User: The target is a pyridoxamine 5'-phosphate oxidase N-terminal domain-containing protein from an unclassified Oleiphilus, and the design is a 94-residue minibinder.

Target: MSNISTNIESLIADTQSCMLATLDQNKQPDASTTPYILENKKLYIFISELAAHTQNLKQTAKCSLMLTQDETDTKNIFARKRLIFKGDAQFIDRSSSTFNTVMPIFEQQRGKTVSLLKSLNDFHLVEIKPKSGTYVEGFGAAYRFEEMEFENAKQETGK

Starting design: MSSAEKYLISLAEEYLEKLKKVKTVEDAAKFREEFIEELEKMKDNPDVKEYVDTLLEIAGNVKGIQDLDAKNYVKMFRKVMKAAMEWEIKKIQS

Computed backbone of the complex, before any changes:
């Protein structure tokens, strides 16, 4: 299990943006991408009031977040490494201690574009609290875990 | 204030006026390409390197900040580029 936990952490370290699945007001799925960070066992995104995924998360907090190995680094497209979290979104108030703690880390990790966006009142810090996740590496090698407990990931062996 | 800093402020003020005319995705792409080209002429000047690097980073990233439809992309593009240019002007003048 330590090898899987290490592989999960490597994928996280190698990816700076995520694919996000949200539900619109008609309960239809939307897919989007956005930069993210992982801090204190929670995921954070910094998203625009103009974006559909922002409005979707305001109405329905449930979402899924996926990280993938780049396709150019993937030898077999049917075995592309990927990490999926399922969780609930929470909008973080700009006056909160969480905002003041997380945003400098976000800026340090993702650059001055984030610093500029922080100065705009219509970008929102959103915390995604993971409930469960799935890591896939290679064909048929899927691992499930609760929250961010990568050390406890259990391989799917079929039935 | 250095002559390079004065030139960068003048360039930014010129592009703030041009930004008012950005109405379409095509306008935004042209604005972005032209502004990047002007900034790259200055990227090795130590008097302005900090400001130019910041503007190049933001202009490079603005295309992909959020997945937006064309109308909302233009709104975001205008807001982000305006704020970026004003932010750097303020830093130079402080």
């Amino acid at each position: 299990m330590s090898n899987i936990s290490t592989n999960i952490e490597s994928l996280i370290a190698d990816t700076q943006s995520c694919m996000l699945a949200t539900l619109d007001q008609n309960k239809q799925p939307d897919a989007s991408t956005t930069p993210y960070i992982l801090e204190n066992k929670k995921l954070y995104i910094f998203i625009s009031e103009l974006a559909a995924h922002t409005q979707n998360l305001k109405q329905t907090a449930k979402c899924s977040l996926m990280l993938t190995q780049d396709e150019t680094d993937t030898k077999n497209i049917f075995a592309r490494k990927r990490l999926i979290f399922k969780g609930d979104a929470q909008f973080i108030d700009r006056s909160s201690s969480t905002f003041n703690t997380v945003m400098p880390i976000f800026e340090q990790q993702r650059g001055k574009t984030v610093s500029l966006l922080k100065s705009l009142n219509d970008f929102h810090l959103v915390e995604i609290k993971p409930k469960s996740g799935t890591y896939v590496e290679g064909f048929g090698a899927a691992y499930r875990f609760e929250e961010m407990e990568f050390e406890n990931a259990k391989q799917e062996t079929g039935k | 204030m250095s002559s390079a800093e004065k030139y960068l402020i003048s360039l930014a003020e010129e592009y703030l006026e041009k930004l008012k005319k950005v109405k379409t995705v095509e306008d935004a792409a042209k604005f972005r390409e032209e502004f990047i080209e002007e900034l790259e002429k200055m990227k090795d000047n130590p008097d302005v390197k900090e400001y130019v690097d910041t503007l190049l980073e933001i202009a490079g990233n603005v295309k992909g900040i959020q997945d937006l439809d064309a109308k909302n992309y233009v709104k975001m593009f205008r807001k982000v580029m305006k704020a970026a240019m004003e932010w750097e002007i303020k830093k130079i003048q402080s």

How does the binder sit?

Reply: All structures and binding outcomes here are computed, not measured. The binder uses helix 3, helix 4 and the loop between them. From helix 3, T54, E57, I58 and N61 meet the target's helical K112, T113 and L116. In the loop, I65 rests against target T113, L117 and F123, Q66 hydrogen-bonds to target S48 and H53, D67 reaches target T33, and L68 covers target L50 and A51. From helix 4, N72 touches target L50, K79 pairs with target D122, and A83 and W87 lie against target L116.

User: What does D67->F in the binder's loop do?

Reply: It scores below the starting design, which remains the template, the best design so far. Aspartate hydrogen-bonds to the backbone of target T33, whereas phenylalanine lies against target S48, L50 and A51. Binder I58 gains contact with target T113, but L68 and N72 lose target L50, so the ring may be displacing useful neighbours.

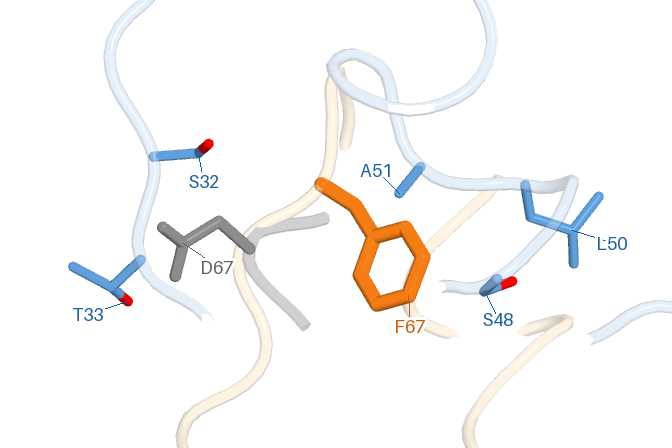
D67->F near target T33, S48, L50 and A51, with the old side chain gray, the new one orange and target residues blue. The close-ups each come from a single predicted structure, whose polar contacts are dashed; a bond that most other predictions lack is treated as absent in the text.

User: And K79->Y, in helix 4?

Reply: This substitution is predicted to weaken binding. Tyrosine still touches target L120 and D122, but a hydrogen bond replaces the salt bridge to D122, and binder A83 loses target L116. A neutral hydroxyl is probably a poorer partner for that carboxylate.

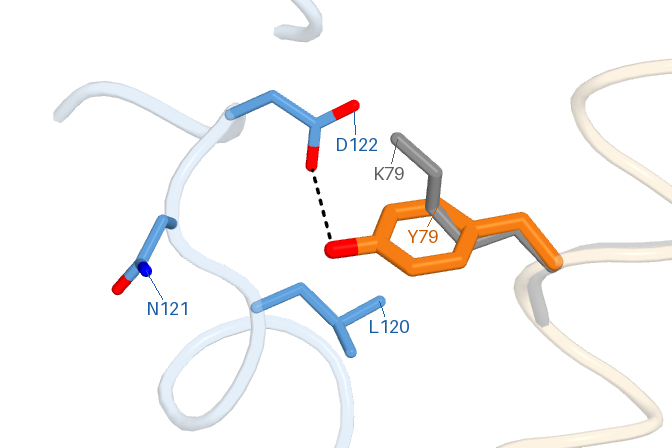
K79->Y beside target L120 and D122.

User: What about I58->L, in helix 3?

Reply: It is predicted to be tolerated, with no clear gain, so I58 stays. Leucine keeps the contact with target L116 and adds T113, while binder E57 loses its hydrogen bond to the T113 backbone. Either branched hydrocarbon seems to suit this spot.

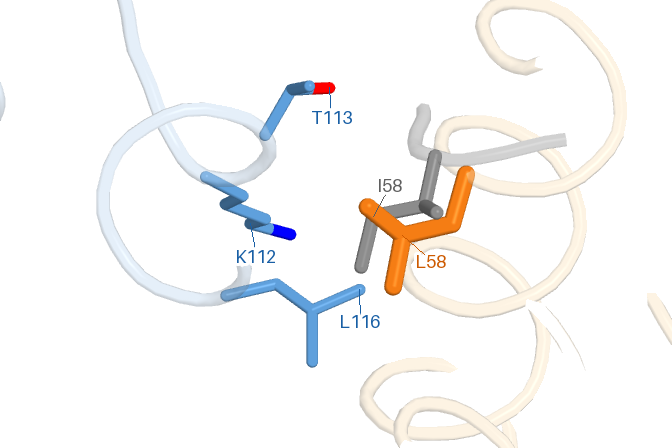
I58->L with target T113 and L116.

User: How does K79->F fare?

Reply: The variant scores below the template. Phenylalanine touches target L120 and D122 as lysine does, but cannot form the salt bridge. Binder M76 picks up target L50, while A83 again loses target L116. Both aromatic replacements suggest that the charge matters, though ring bulk may contribute.

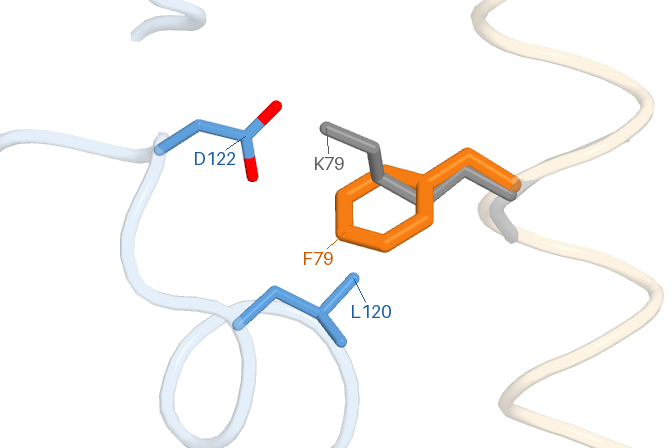
K79->F next to target L120 and D122.

User: What happens with N72->F, in helix 4?

Reply: It is predicted to be very damaging. Asparagine sits against target L50, but with phenylalanine the binder cannot be placed reliably. A ring might seem a natural partner for leucine, yet there may be too little room.

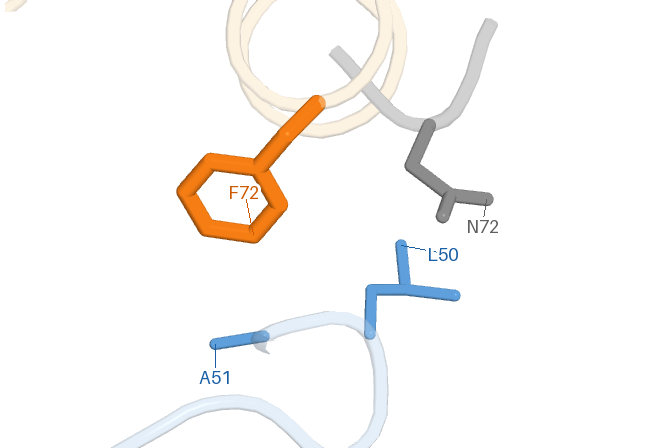
N72->F near target L50 and A51.

User: And N61->D, in helix 3?

Reply: This one scores above the template and takes its place. Like asparagine, aspartate touches and hydrogen-bonds to target T113. Binder E57 loses its bond to the T113 backbone and I65 loses target L117, so the contacts do not explain the gain. Possibly a negative charge suits a helix carrying the target's R110 and K112.

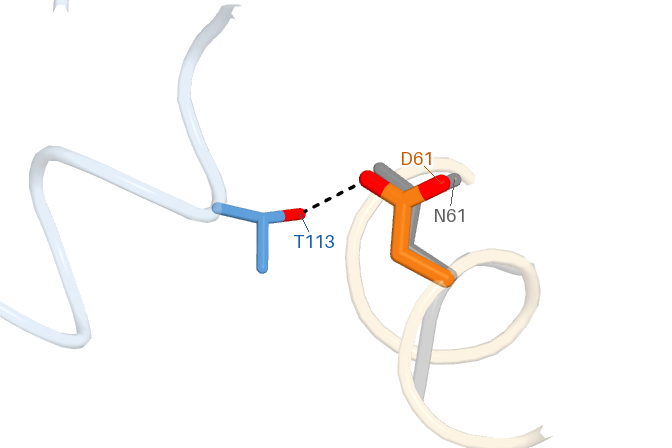
N61->D beside target T113.

User: With D61 in place, what does E57->L do in the same helix?

Reply: The prediction is that it weakens binding. Glutamate lies along target K112 and hydrogen-bonds to its backbone, while leucine keeps only the nonpolar contact. A purely hydrophobic side chain probably fits these polar surroundings poorly.

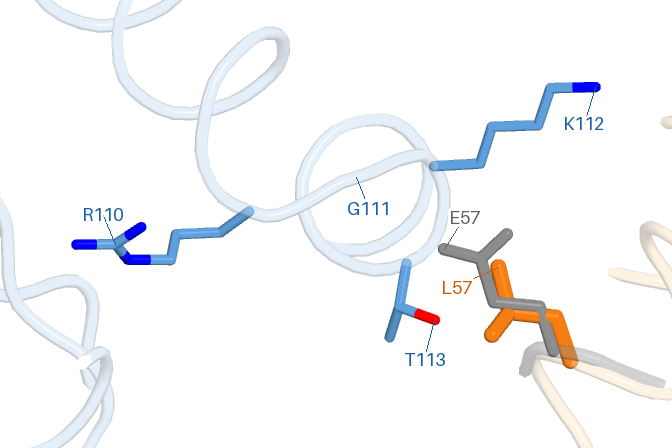
E57->L among target R110, G111, K112 and T113.

User: What about D69->N, in the loop?

Reply: It scores level with the template and is not kept. Neither side chain makes a consistent contact with the target, which may be why the charge matters little. Binder D67 loses its hydrogen bond to target T33 at no evident cost.

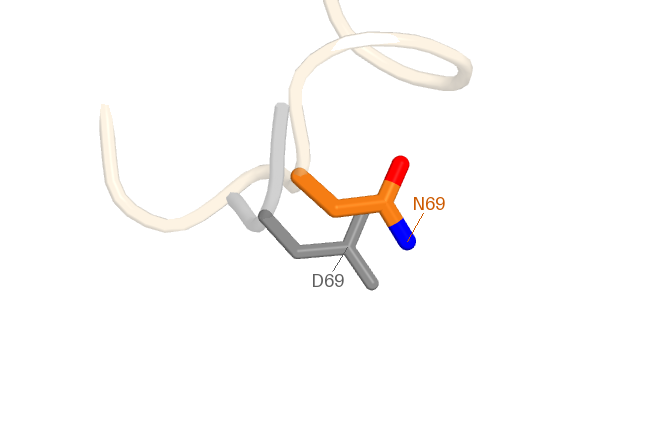
D69->N, with no target residue close enough to show.

User: And D67->E?

Reply: This substitution is predicted to be harmless, but D67 stays. Glutamate retains aspartate's contact with target S32 and its bond to the T33 backbone, and adds another hydrogen bond to T33. Binder I65 also gains contacts with target T113, L117 and F123. These additions bring no clear benefit.

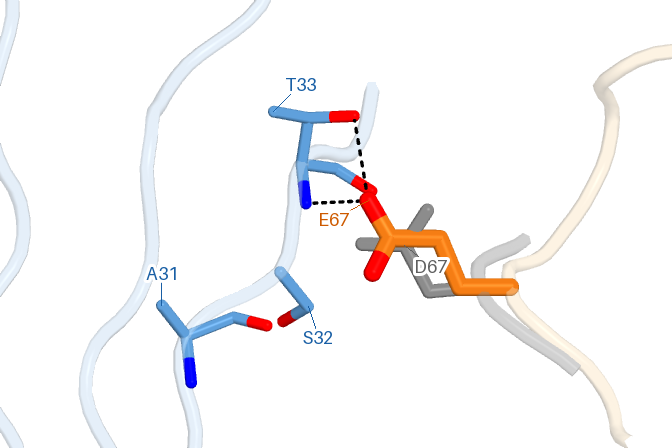
D67->E alongside target S32 and T33.

User: How does W87->R, in helix 4, compare?

Reply: It scores about the same, leaving the template unchanged. Tryptophan covers target S115 and L116. Arginine hydrogen-bonds to S115 and still rests against L116, presumably through its hydrocarbon stem, so a ring appears unnecessary.

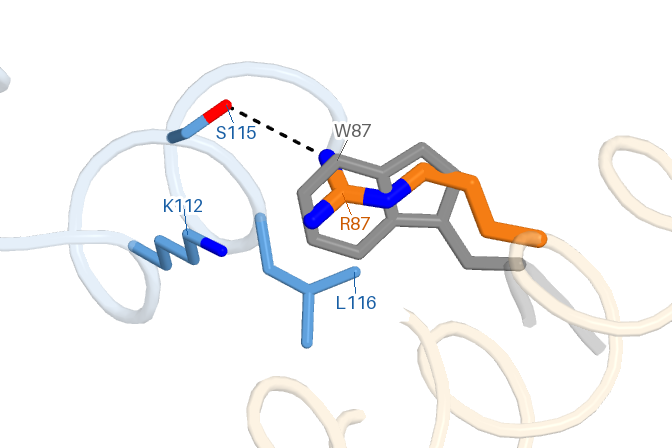
W87->R by target S115 and L116.

User: What does V80->Y do in that helix?

Reply: It scores far below the template. Valine only grazes target L116, L117 and L120, whereas tyrosine presses against L117, L120 and F123. Meanwhile binder L68, K79 and A83 lose target L50, L120 and L116, respectively. The ring probably wedges the surfaces apart.

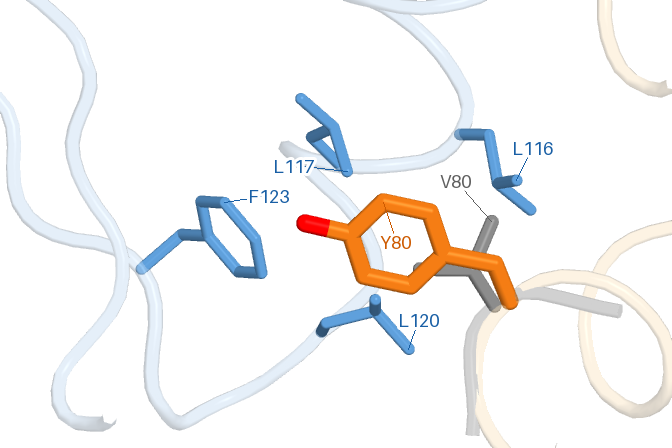
V80->Y facing target L116, L117, L120 and F123.

User: And V80->F?

Reply: Binding is predicted to weaken sharply. In place of valine's light contact with the target leucines, there is no dependable bound arrangement to inspect. Since phenylalanine lacks tyrosine's hydroxyl, bulk is the likelier shared problem.

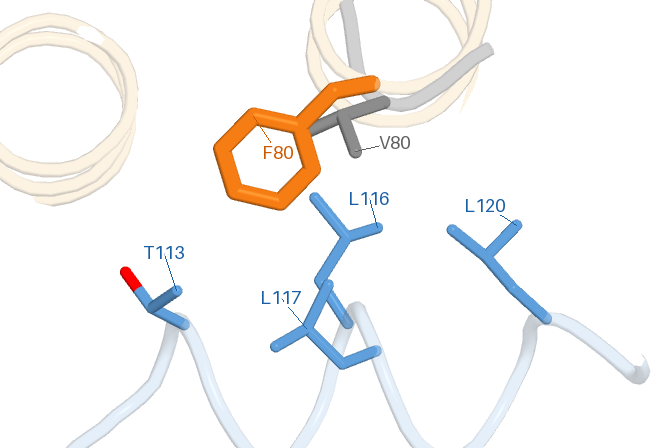
V80->F near target L116, L117 and L120.

User: What about N72->R?

Reply: It is predicted to be harmful. Arginine merely brushes target L50, which asparagine sits firmly against. Together with the phenylalanine variant, this suggests that the position prefers a compact side chain.

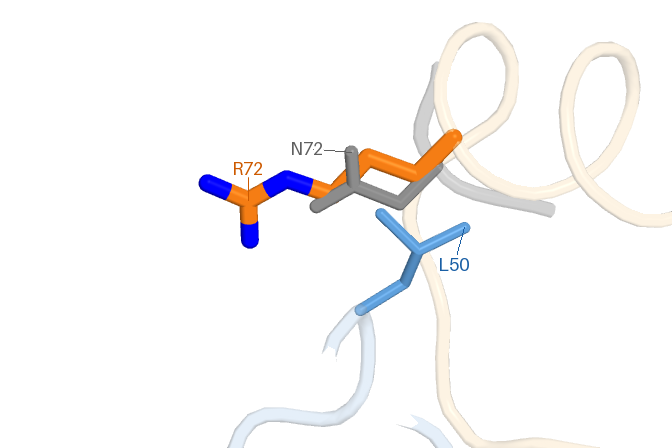
N72->R beside target L50.

User: What happens with Q66->G, in the loop?

Reply: The change is predicted to be tolerated, though it is not carried forward. In the template, glutamine hydrogen-bonds to target H53, while glycine makes no lasting contact. Binder D67 trades its bond to target T33 for bonds to the backbone of target A52 and H53, which may compensate.

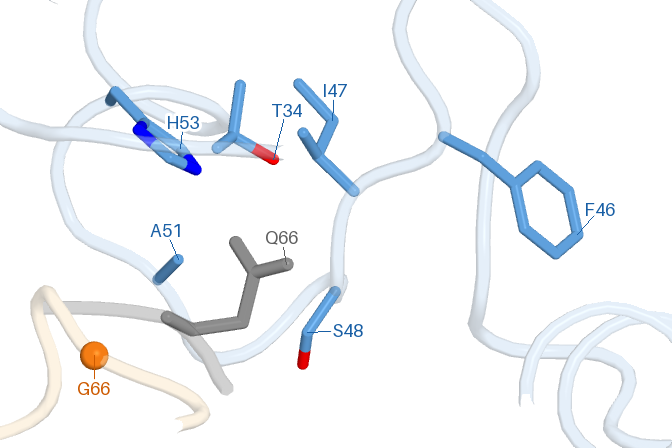
Q66->G near target S48, A51 and H53.

User: And I58->K?

Reply: That variant scores far below the template. Isoleucine nestles against target T113 and L116, but lysine leaves the binder's placement uncertain. Burying a charge against L116, close to the target's positive K112, is a plausible cause.

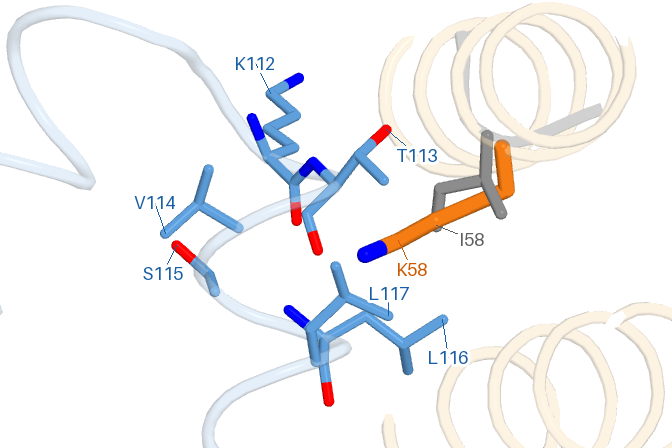
I58->K, with the variant overlaid on the earlier design's pose, near target K112, T113 and L116.

User: How does E57->Q fare?

Reply: It is predicted to be harmless without helping, so E57 stays. Glutamine gives up the bond to the target K112 backbone and only skims target R110 through T113. Given the leucine result, polarity may matter more here than that bond or the charge.

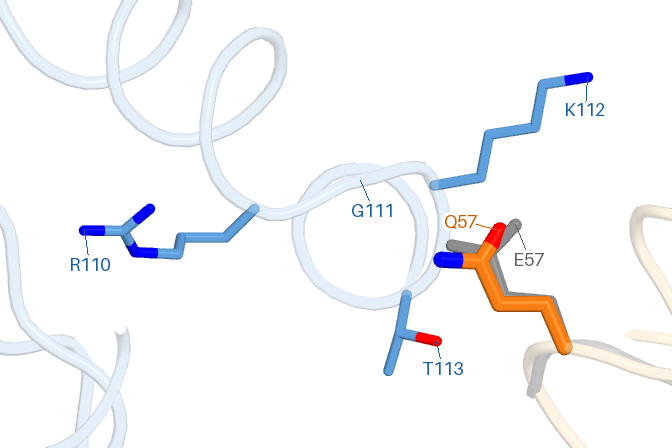
E57->Q along target R110, G111, K112 and T113.

User: And Q66->E?

Reply: This substitution is predicted to strengthen binding, and the variant becomes the template. Glutamate keeps the hydrogen bond to target H53, adds one to the S48 backbone, and fits against S48 and A51. Binder I65 gains target L117 and F123, and A84 gains target L116, while D67 loses its bond to target T33. A carboxylate accepting hydrogen bonds from both partners may seat the loop better.

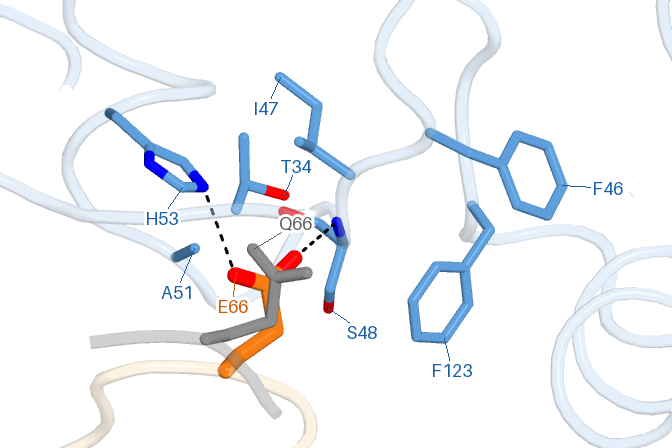
Q66->E with target S48, A51 and H53.

User: Which design is best overall?

Reply: The one carrying N61->D and Q66->E. It scores far above the starting design, and its interface is predicted with confidence.

Final design: MSSAEKYLISLAEEYLEKLKKVKTVEDAAKFREEFIEELEKMKDNPDVKEYVDTLLEIAGDVKGIEDLDAKNYVKMFRKVMKAAMEWEIKKIQS

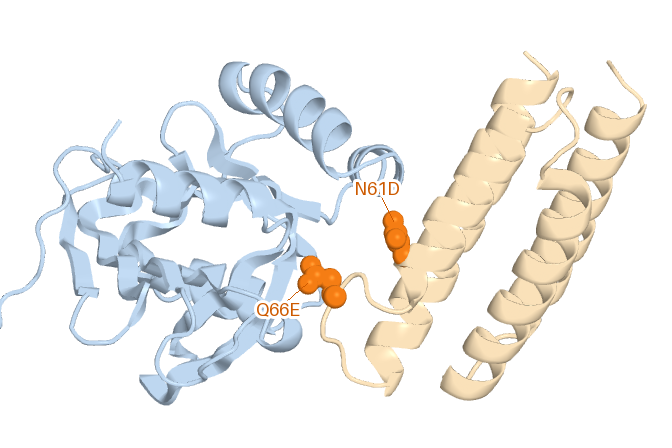
The whole final complex, with the target pale blue, the binder pale orange and the side chains that differ from the start as orange spheres.

User: What does this target want from a binder?

Reply: The predictions favor a hydrophobic core with well-placed charges around it. Binder I58, I65, A83, A84 and W87 cover the target patch around L116, L117 and F123, while L68 and N72 cover target L50. Position 58 suits isoleucine or leucine, and 87 accepts tryptophan or arginine.

Among polar contacts, they favor aspartate at binder 61 against target T113, glutamate at 66 between target S48 and H53, and lysine at 79 opposite target D122. Binder T54 and E57 hold target K112, with glutamine also acceptable at 57. Position 67 takes either acid, and 69 aspartate or asparagine.

The substitutions to avoid are the aromatic rings tried at binder 67, 72, 79 and 80, arginine at 72, lysine at 58 and leucine at 57. Compact residues are favored at 72 and 80, even though hydrophobic target residues lie within reach.